Client: The target is the tail assembly chaperone from Nocardia farcinica.

Target sequence: MSRNRNRRPRPAGAPEPQDFKPKSPAEREAKGGDTVEVKFRGMTFEVAADPAKWSYWQVTQWLPSNNFANACIGLLGPGQTAKIHMRYPDLTSVGALELFSELFMEIAKATGFGNTGNS

Starting binder: SEEAEDIFLLFRLRVLLSLARVAVEKRSSRIRAFVRQMKRRMRRRAARRPEETRRQAEALIRRIERVLAQ

Consultant: The structures and binding changes discussed here are all computed predictions, not measurements.

Client: What do the binder mutations R12→E and V15→T do?

Consultant: Together they are expected to enhance affinity, and this candidate becomes the baseline. Both sit on helix 1. R12 rests against the target's F113; E12 keeps that contact and adds hydrogen bonds to the target's G114 backbone and T116, plausibly anchoring that loop. T15, similar in shape to valine, still meets target L63, F104 and F113.

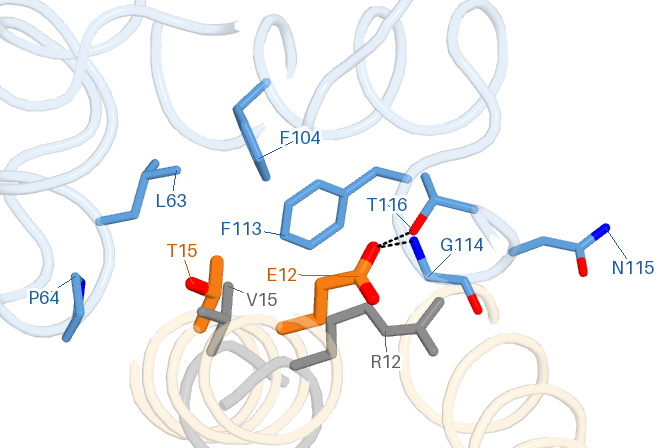
R12→E and V15→T, with old side chains gray, new ones orange, and target residues including F113, G114 and T116 blue. The close-ups each come from a single predicted structure, whose polar contacts are dashed; a bond that most other predictions lack is treated as absent in the text.

Client: What about L19→F with R45→H?

Consultant: The pair is computed to be strongly unfavorable. In the baseline, L19 touches target F68, while R45, on helix 2, hydrogen-bonds to the target's G114 backbone. The candidate has no reliable modelled complex, so crowding by phenylalanine and histidine's shorter reach are only possible causes.

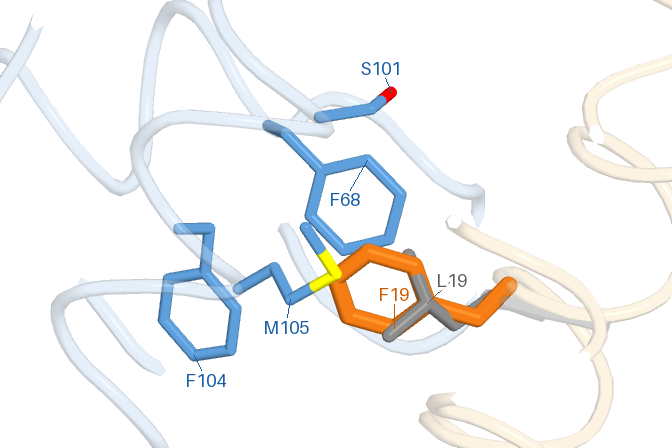
L19→F beside target F68, S101 and F104.

Client: And I31→S with F34→M?

Consultant: They are expected to reduce affinity sharply, and the binder cannot be placed with confidence. On helix 2, I31 meets target S101 and E102, and F34 lies against target M105, A108 and K109. A small polar group and a flexible chain probably cover that helix poorly.

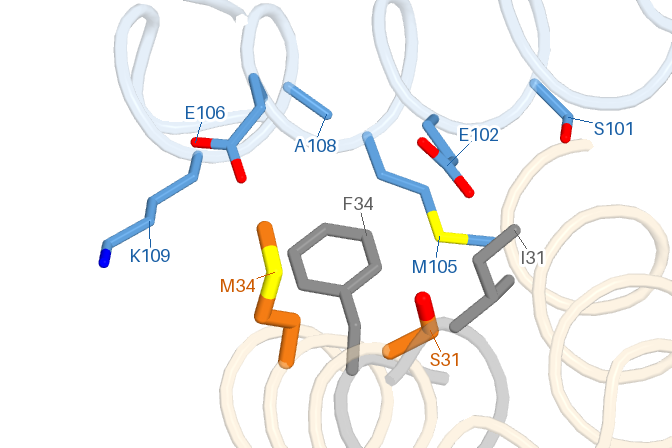
I31→S and F34→M near target S101, M105 and A108.

Client: How do F8→Q and T15→V fare?

Consultant: Predicted affinity is about the same, so the baseline stays. F8 contacts target P51, A52 and T116, whereas Q8 keeps only A52. V15 has the same partners as threonine, suggesting that either small branched residue fits.

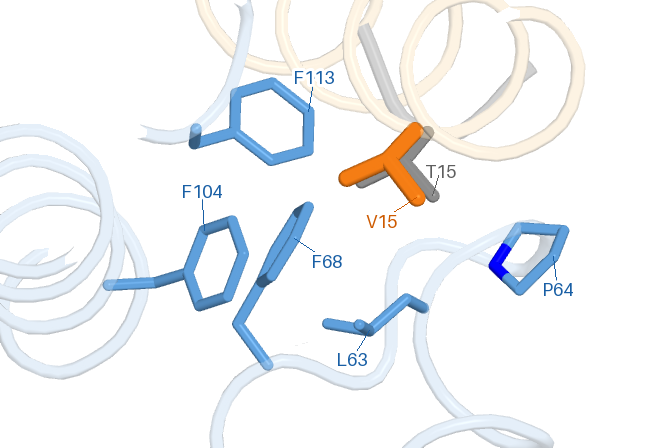
T15→V among target L63, F104 and F113.

Client: What happens with E5→D and I31→W?

Consultant: This candidate is computed to be much less favorable, with no dependable binding geometry. E5 only grazes the target's G117 and S119. Tryptophan may be too bulky for I31's place against target S101 and E102, though its effect is not isolated.

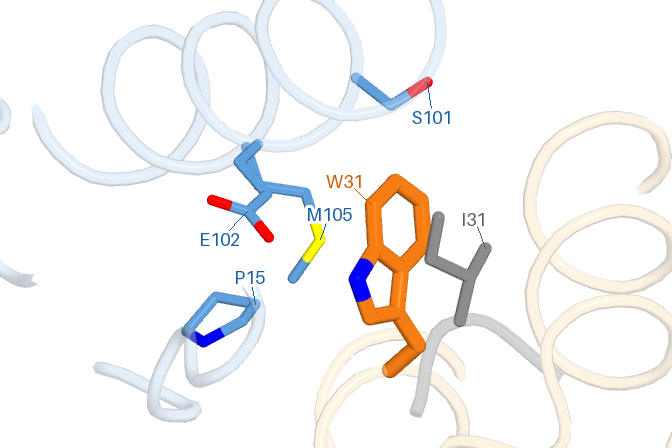
I31→W near target S101, E102 and M105.

Client: And F8→R with K26→V?

Consultant: These are expected to enhance affinity greatly, and both enter the baseline. R8 gives up target P51 and A52 and merely brushes T116. On helix 1, K26 touches target L97, whereas V26 meets both L97 and E98, and binder E25 now reaches L97 too. Compact hydrophobic packing may help, but either mutation could be responsible.

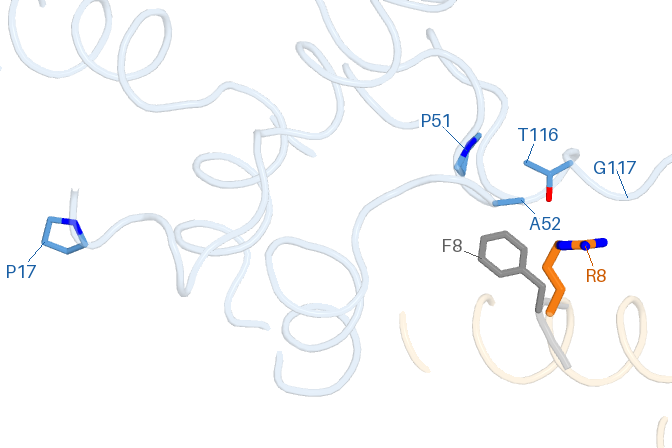
F8→R near target P51, A52 and T116.

Client: What about R14→W and S18→I?

Consultant: They are computed to be highly unfavorable, leaving the binder's placement uncertain. R14 only skims target P64, but S18, midway along helix 1, hydrogen-bonds to the target's L63 and P64 backbone and nestles against N66 and F68. Isoleucine cannot make those bonds and may crowd the loop.

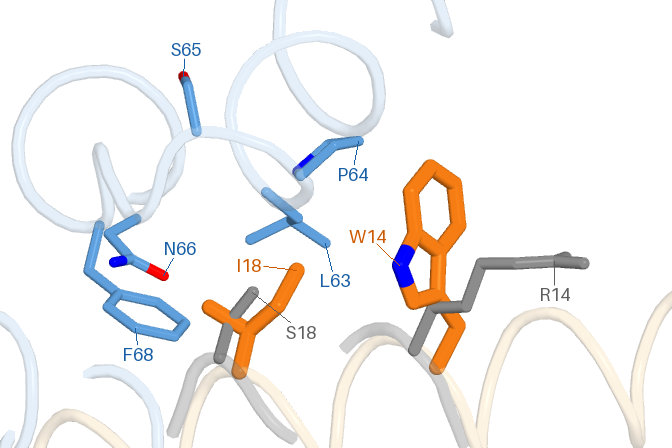
R14→W and S18→I beside target L63, P64 and N66.

Client: How do E12→Q and V26→K compare?

Consultant: They are expected to reduce affinity substantially. Q12 keeps target F113 but loses G114, including the backbone hydrogen bond. K26 still touches target L97 and E98, yet binder E25 loses L97. Both sites may contribute.

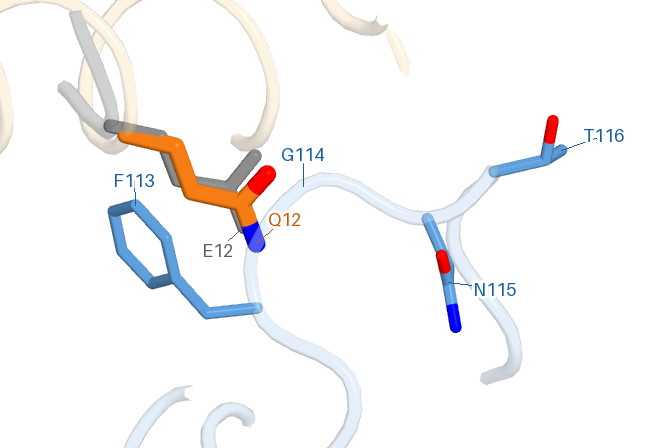
E12→Q beside target F113 and G114.

Client: And S18→F with V22→L?

Consultant: The combination is computed to be very unfavorable, and no trustworthy complex emerges. Binder S18 and V22, a helical turn apart, share target N66 and F68, with V22 also meeting L97 and S101. Enlarging both probably overfills that space.

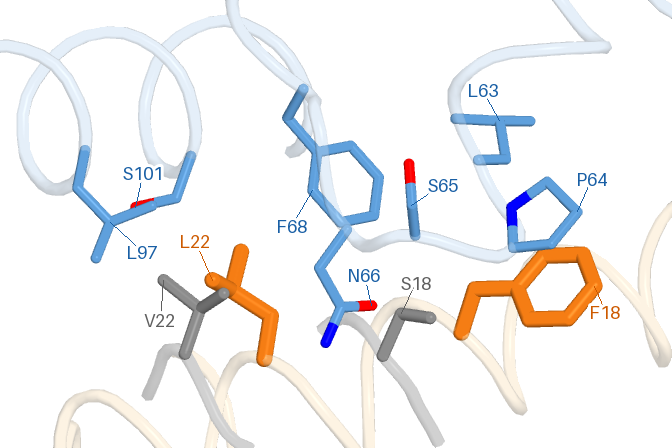
S18→F and V22→L near target N66, F68 and L97.

Client: What do T15→W and F34→D do?

Consultant: They are expected to reduce affinity steeply, with no reliable arrangement to inspect. Tryptophan may not fit where T15 meets target L63, F104 and F113. Aspartate replaces the ring covering target M105 and A108 with a charge that is probably costly to bury.

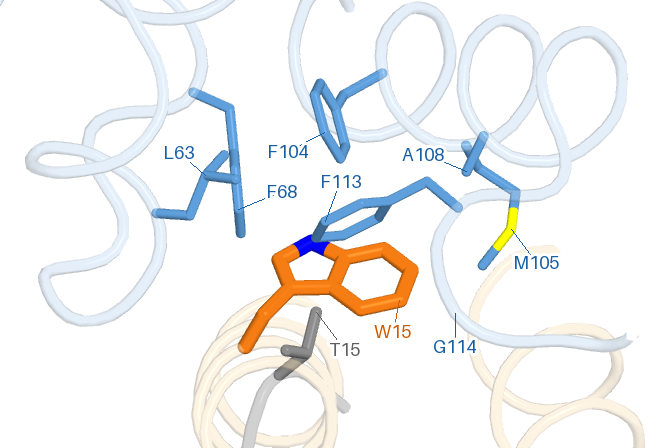
T15→W among target L63, F104 and F113.

Client: What about E5→Q with R8→V?

Consultant: This is computed to be strongly unfavorable. Binder position 5 has no steady partner before or after, and position 8 loses only a glancing touch with target T116. The contacts do not explain so large an effect.

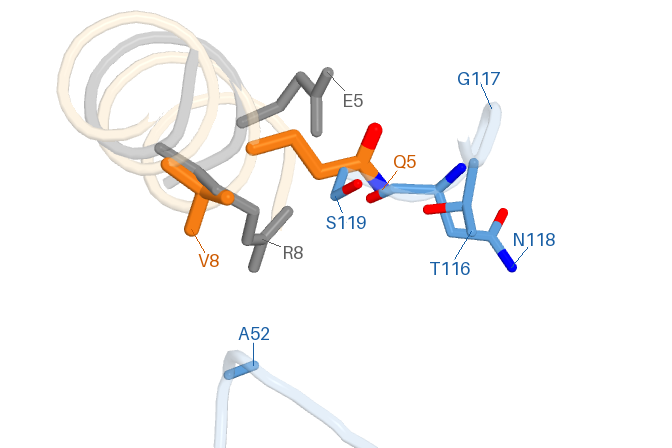
E5→Q and R8→V near target A52, T116 and G117.

Client: And E5→L with R48→L?

Consultant: The pair is computed to be roughly neutral and is not kept. Neither position holds a steady target contact in either form, although binder L19 picks up target S101.

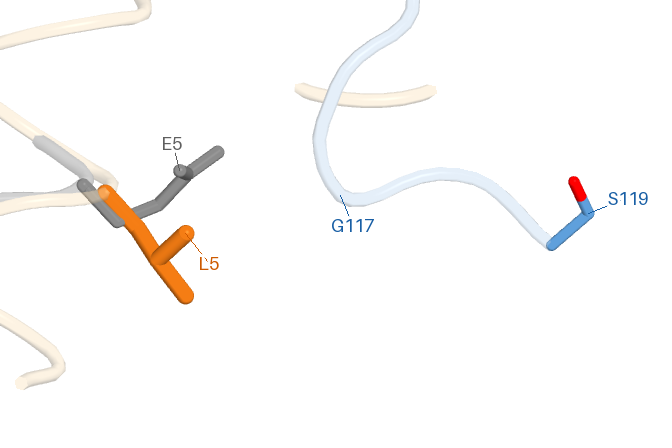
E5→L near target G117 and S119.

Client: How do L19→I and V26→A fare?

Consultant: They are expected to reduce affinity greatly, and the binding geometry becomes uncertain. Isoleucine branches nearer the backbone, which may spoil L19's fit against target F68. Alanine offers less surface than V26 to target L97 and E98.

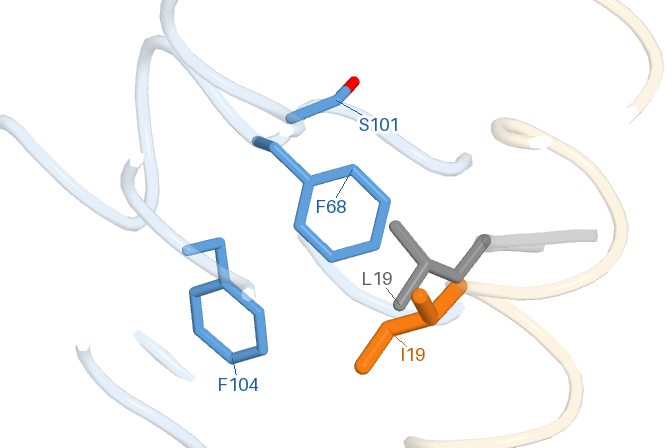
L19→I beside target F68, S101 and F104.

Client: What happens with R8→L and F34→M?

Consultant: The candidate is computed to be far less favorable, with no convincing placement. R8 has only a faint contact with target T116, while F34 covers target M105, A108 and K109. Methionine may be a poor substitute for the flat ring, but both candidates containing it carry another mutation.

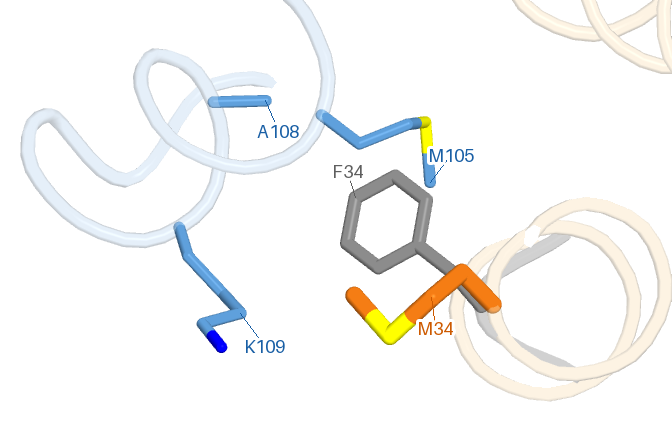
F34→M against target M105, A108 and K109.

Client: And S18→Q with M38→R?

Consultant: They are expected to reduce affinity. Q18 trades serine's hydrogen bond to the target's L63 backbone for one to N66. On helix 2, R38 keeps methionine's contact with target G114 and bonds to the F113 backbone, but binder R45 loses its bond to G114. The new bonds apparently do not repay what is displaced.

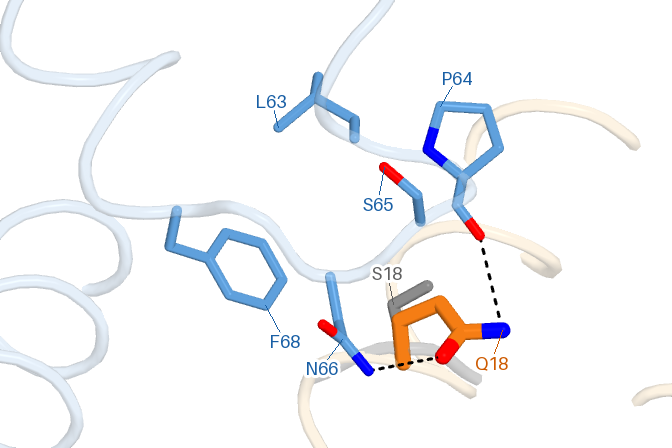
S18→Q beside target L63, P64 and N66.

Client: What about S18→A with A33→G?

Consultant: This pair is computed to be favorable and becomes the baseline. A18 gives up serine's backbone hydrogen bonds but stays against target P64, N66 and F68, suggesting that small size matters more here than a hydroxyl. Binder position 33 has no steady target contact either way, and its contribution is unknown.

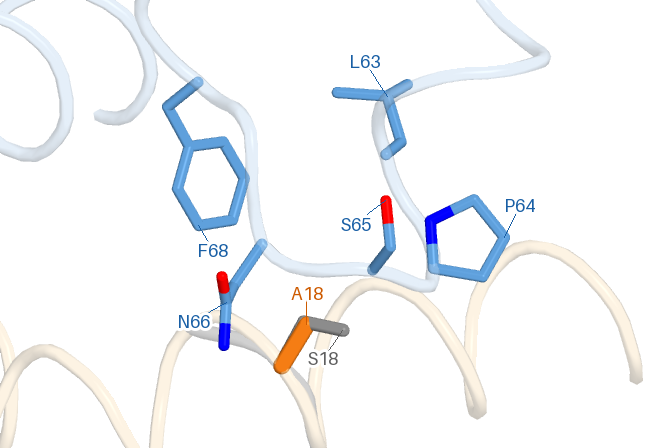
S18→A beside target P64, N66 and F68.

Client: How do E12→D and R30→H compare?

Consultant: They are expected to reduce affinity. D12 keeps the charge but loses the hydrogen bond to target G114, probably for lack of reach. On helix 2, H30 still touches target M105 but loses arginine's salt bridge to E106; removing a like charge near target K109 apparently does not compensate.

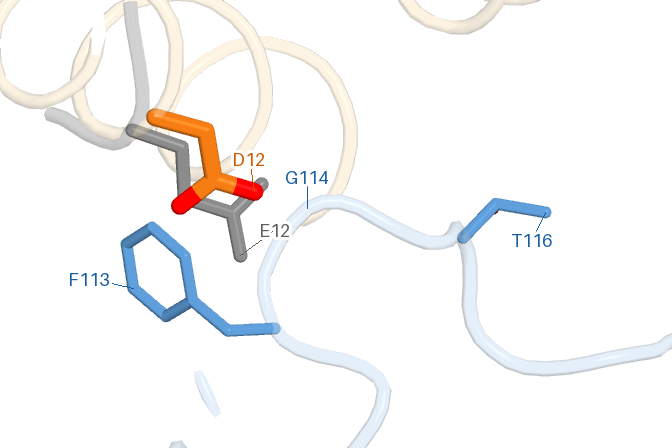
E12→D near target F113, G114 and T116.

Client: And V22→Y with M38→L?

Consultant: They are computed to be very unfavorable, yielding no dependable complex. Tyrosine is probably too large for V22's niche among target N66, F68, L97 and S101. Leucine may also miss M38's contact with target G114.

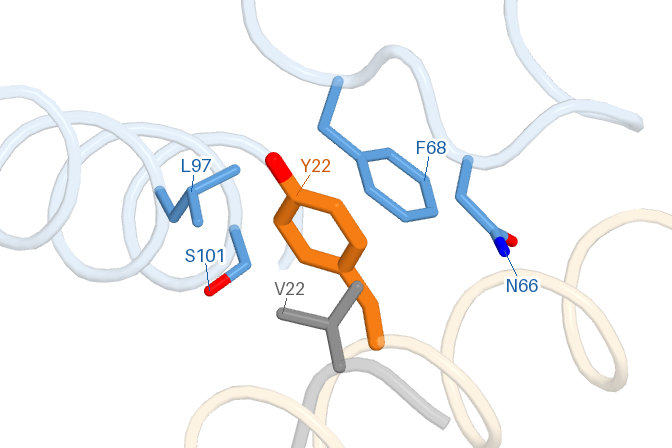
V22→Y among target N66, F68, L97 and S101.

Client: What do F11→D and L19→I do?

Consultant: They are expected to reduce affinity sharply, with the binder's position unresolved. F11, on helix 1, covers target T60, L63, P64 and F113, a largely nonpolar patch unlikely to welcome aspartate. Isoleucine may again disturb the fit at target F68.

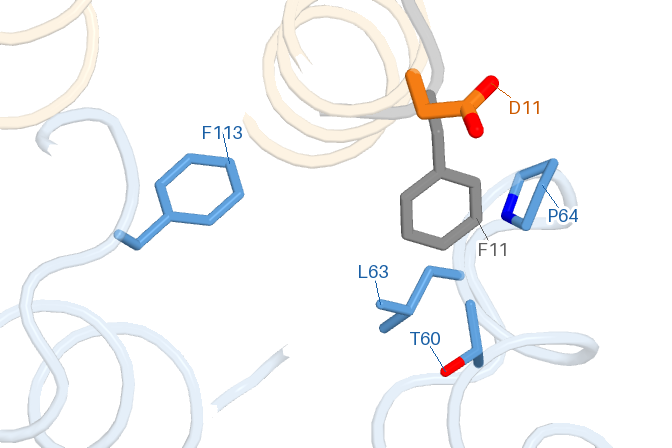
F11→D near target T60, L63, P64 and F113.

Client: Which design comes out best overall?

Consultant: The one carrying F8→R, R12→E, V15→T, S18→A, K26→V and A33→G. Together these are expected to enhance affinity greatly over the start, and the interface is predicted with confidence.

Final binder: SEEAEDIRLLFELRTLLALARVAVEVRSSRIRGFVRQMKRRMRRRAARRPEETRRQAEALIRRIERVLAQ

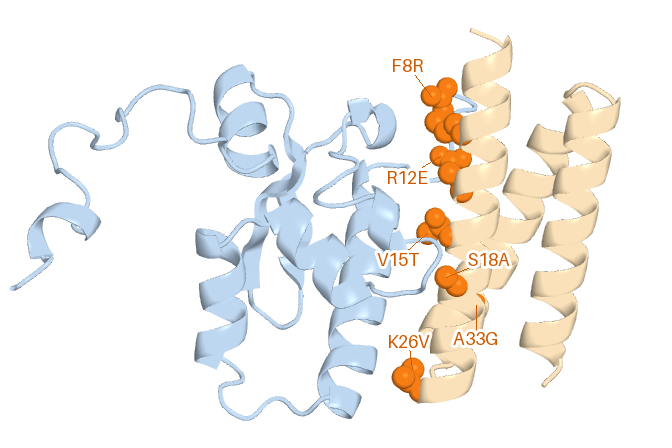
The final complex, with the target pale blue, the binder pale orange, and side chains that differ from the start as orange spheres.

Client: So what does this target want from a binder?

Consultant: Because the mutations come in pairs, preferences at single positions are inferences. On helix 1, the predictions favor aromatic F11 and small, branched threonine or valine at 15 against target L63 and F113. They favor tiny A18, leucine at 19 and compact V22 around target F68, with V26 beside target L97. On helix 2, hydrophobic I31 and aromatic F34 cover the target helix around M105.

Polar contacts appear to need reach: binder E12 and R45 bond to the target's G114 backbone, and binder R30 pairs with target E106. The predictions also favor keeping binder R8, though its contacts do not show why.

They argue against bulky residues at binder positions 15, 18, 22 and 31, reshaping L19, shortening E12, and replacing the rings at 11 and 34.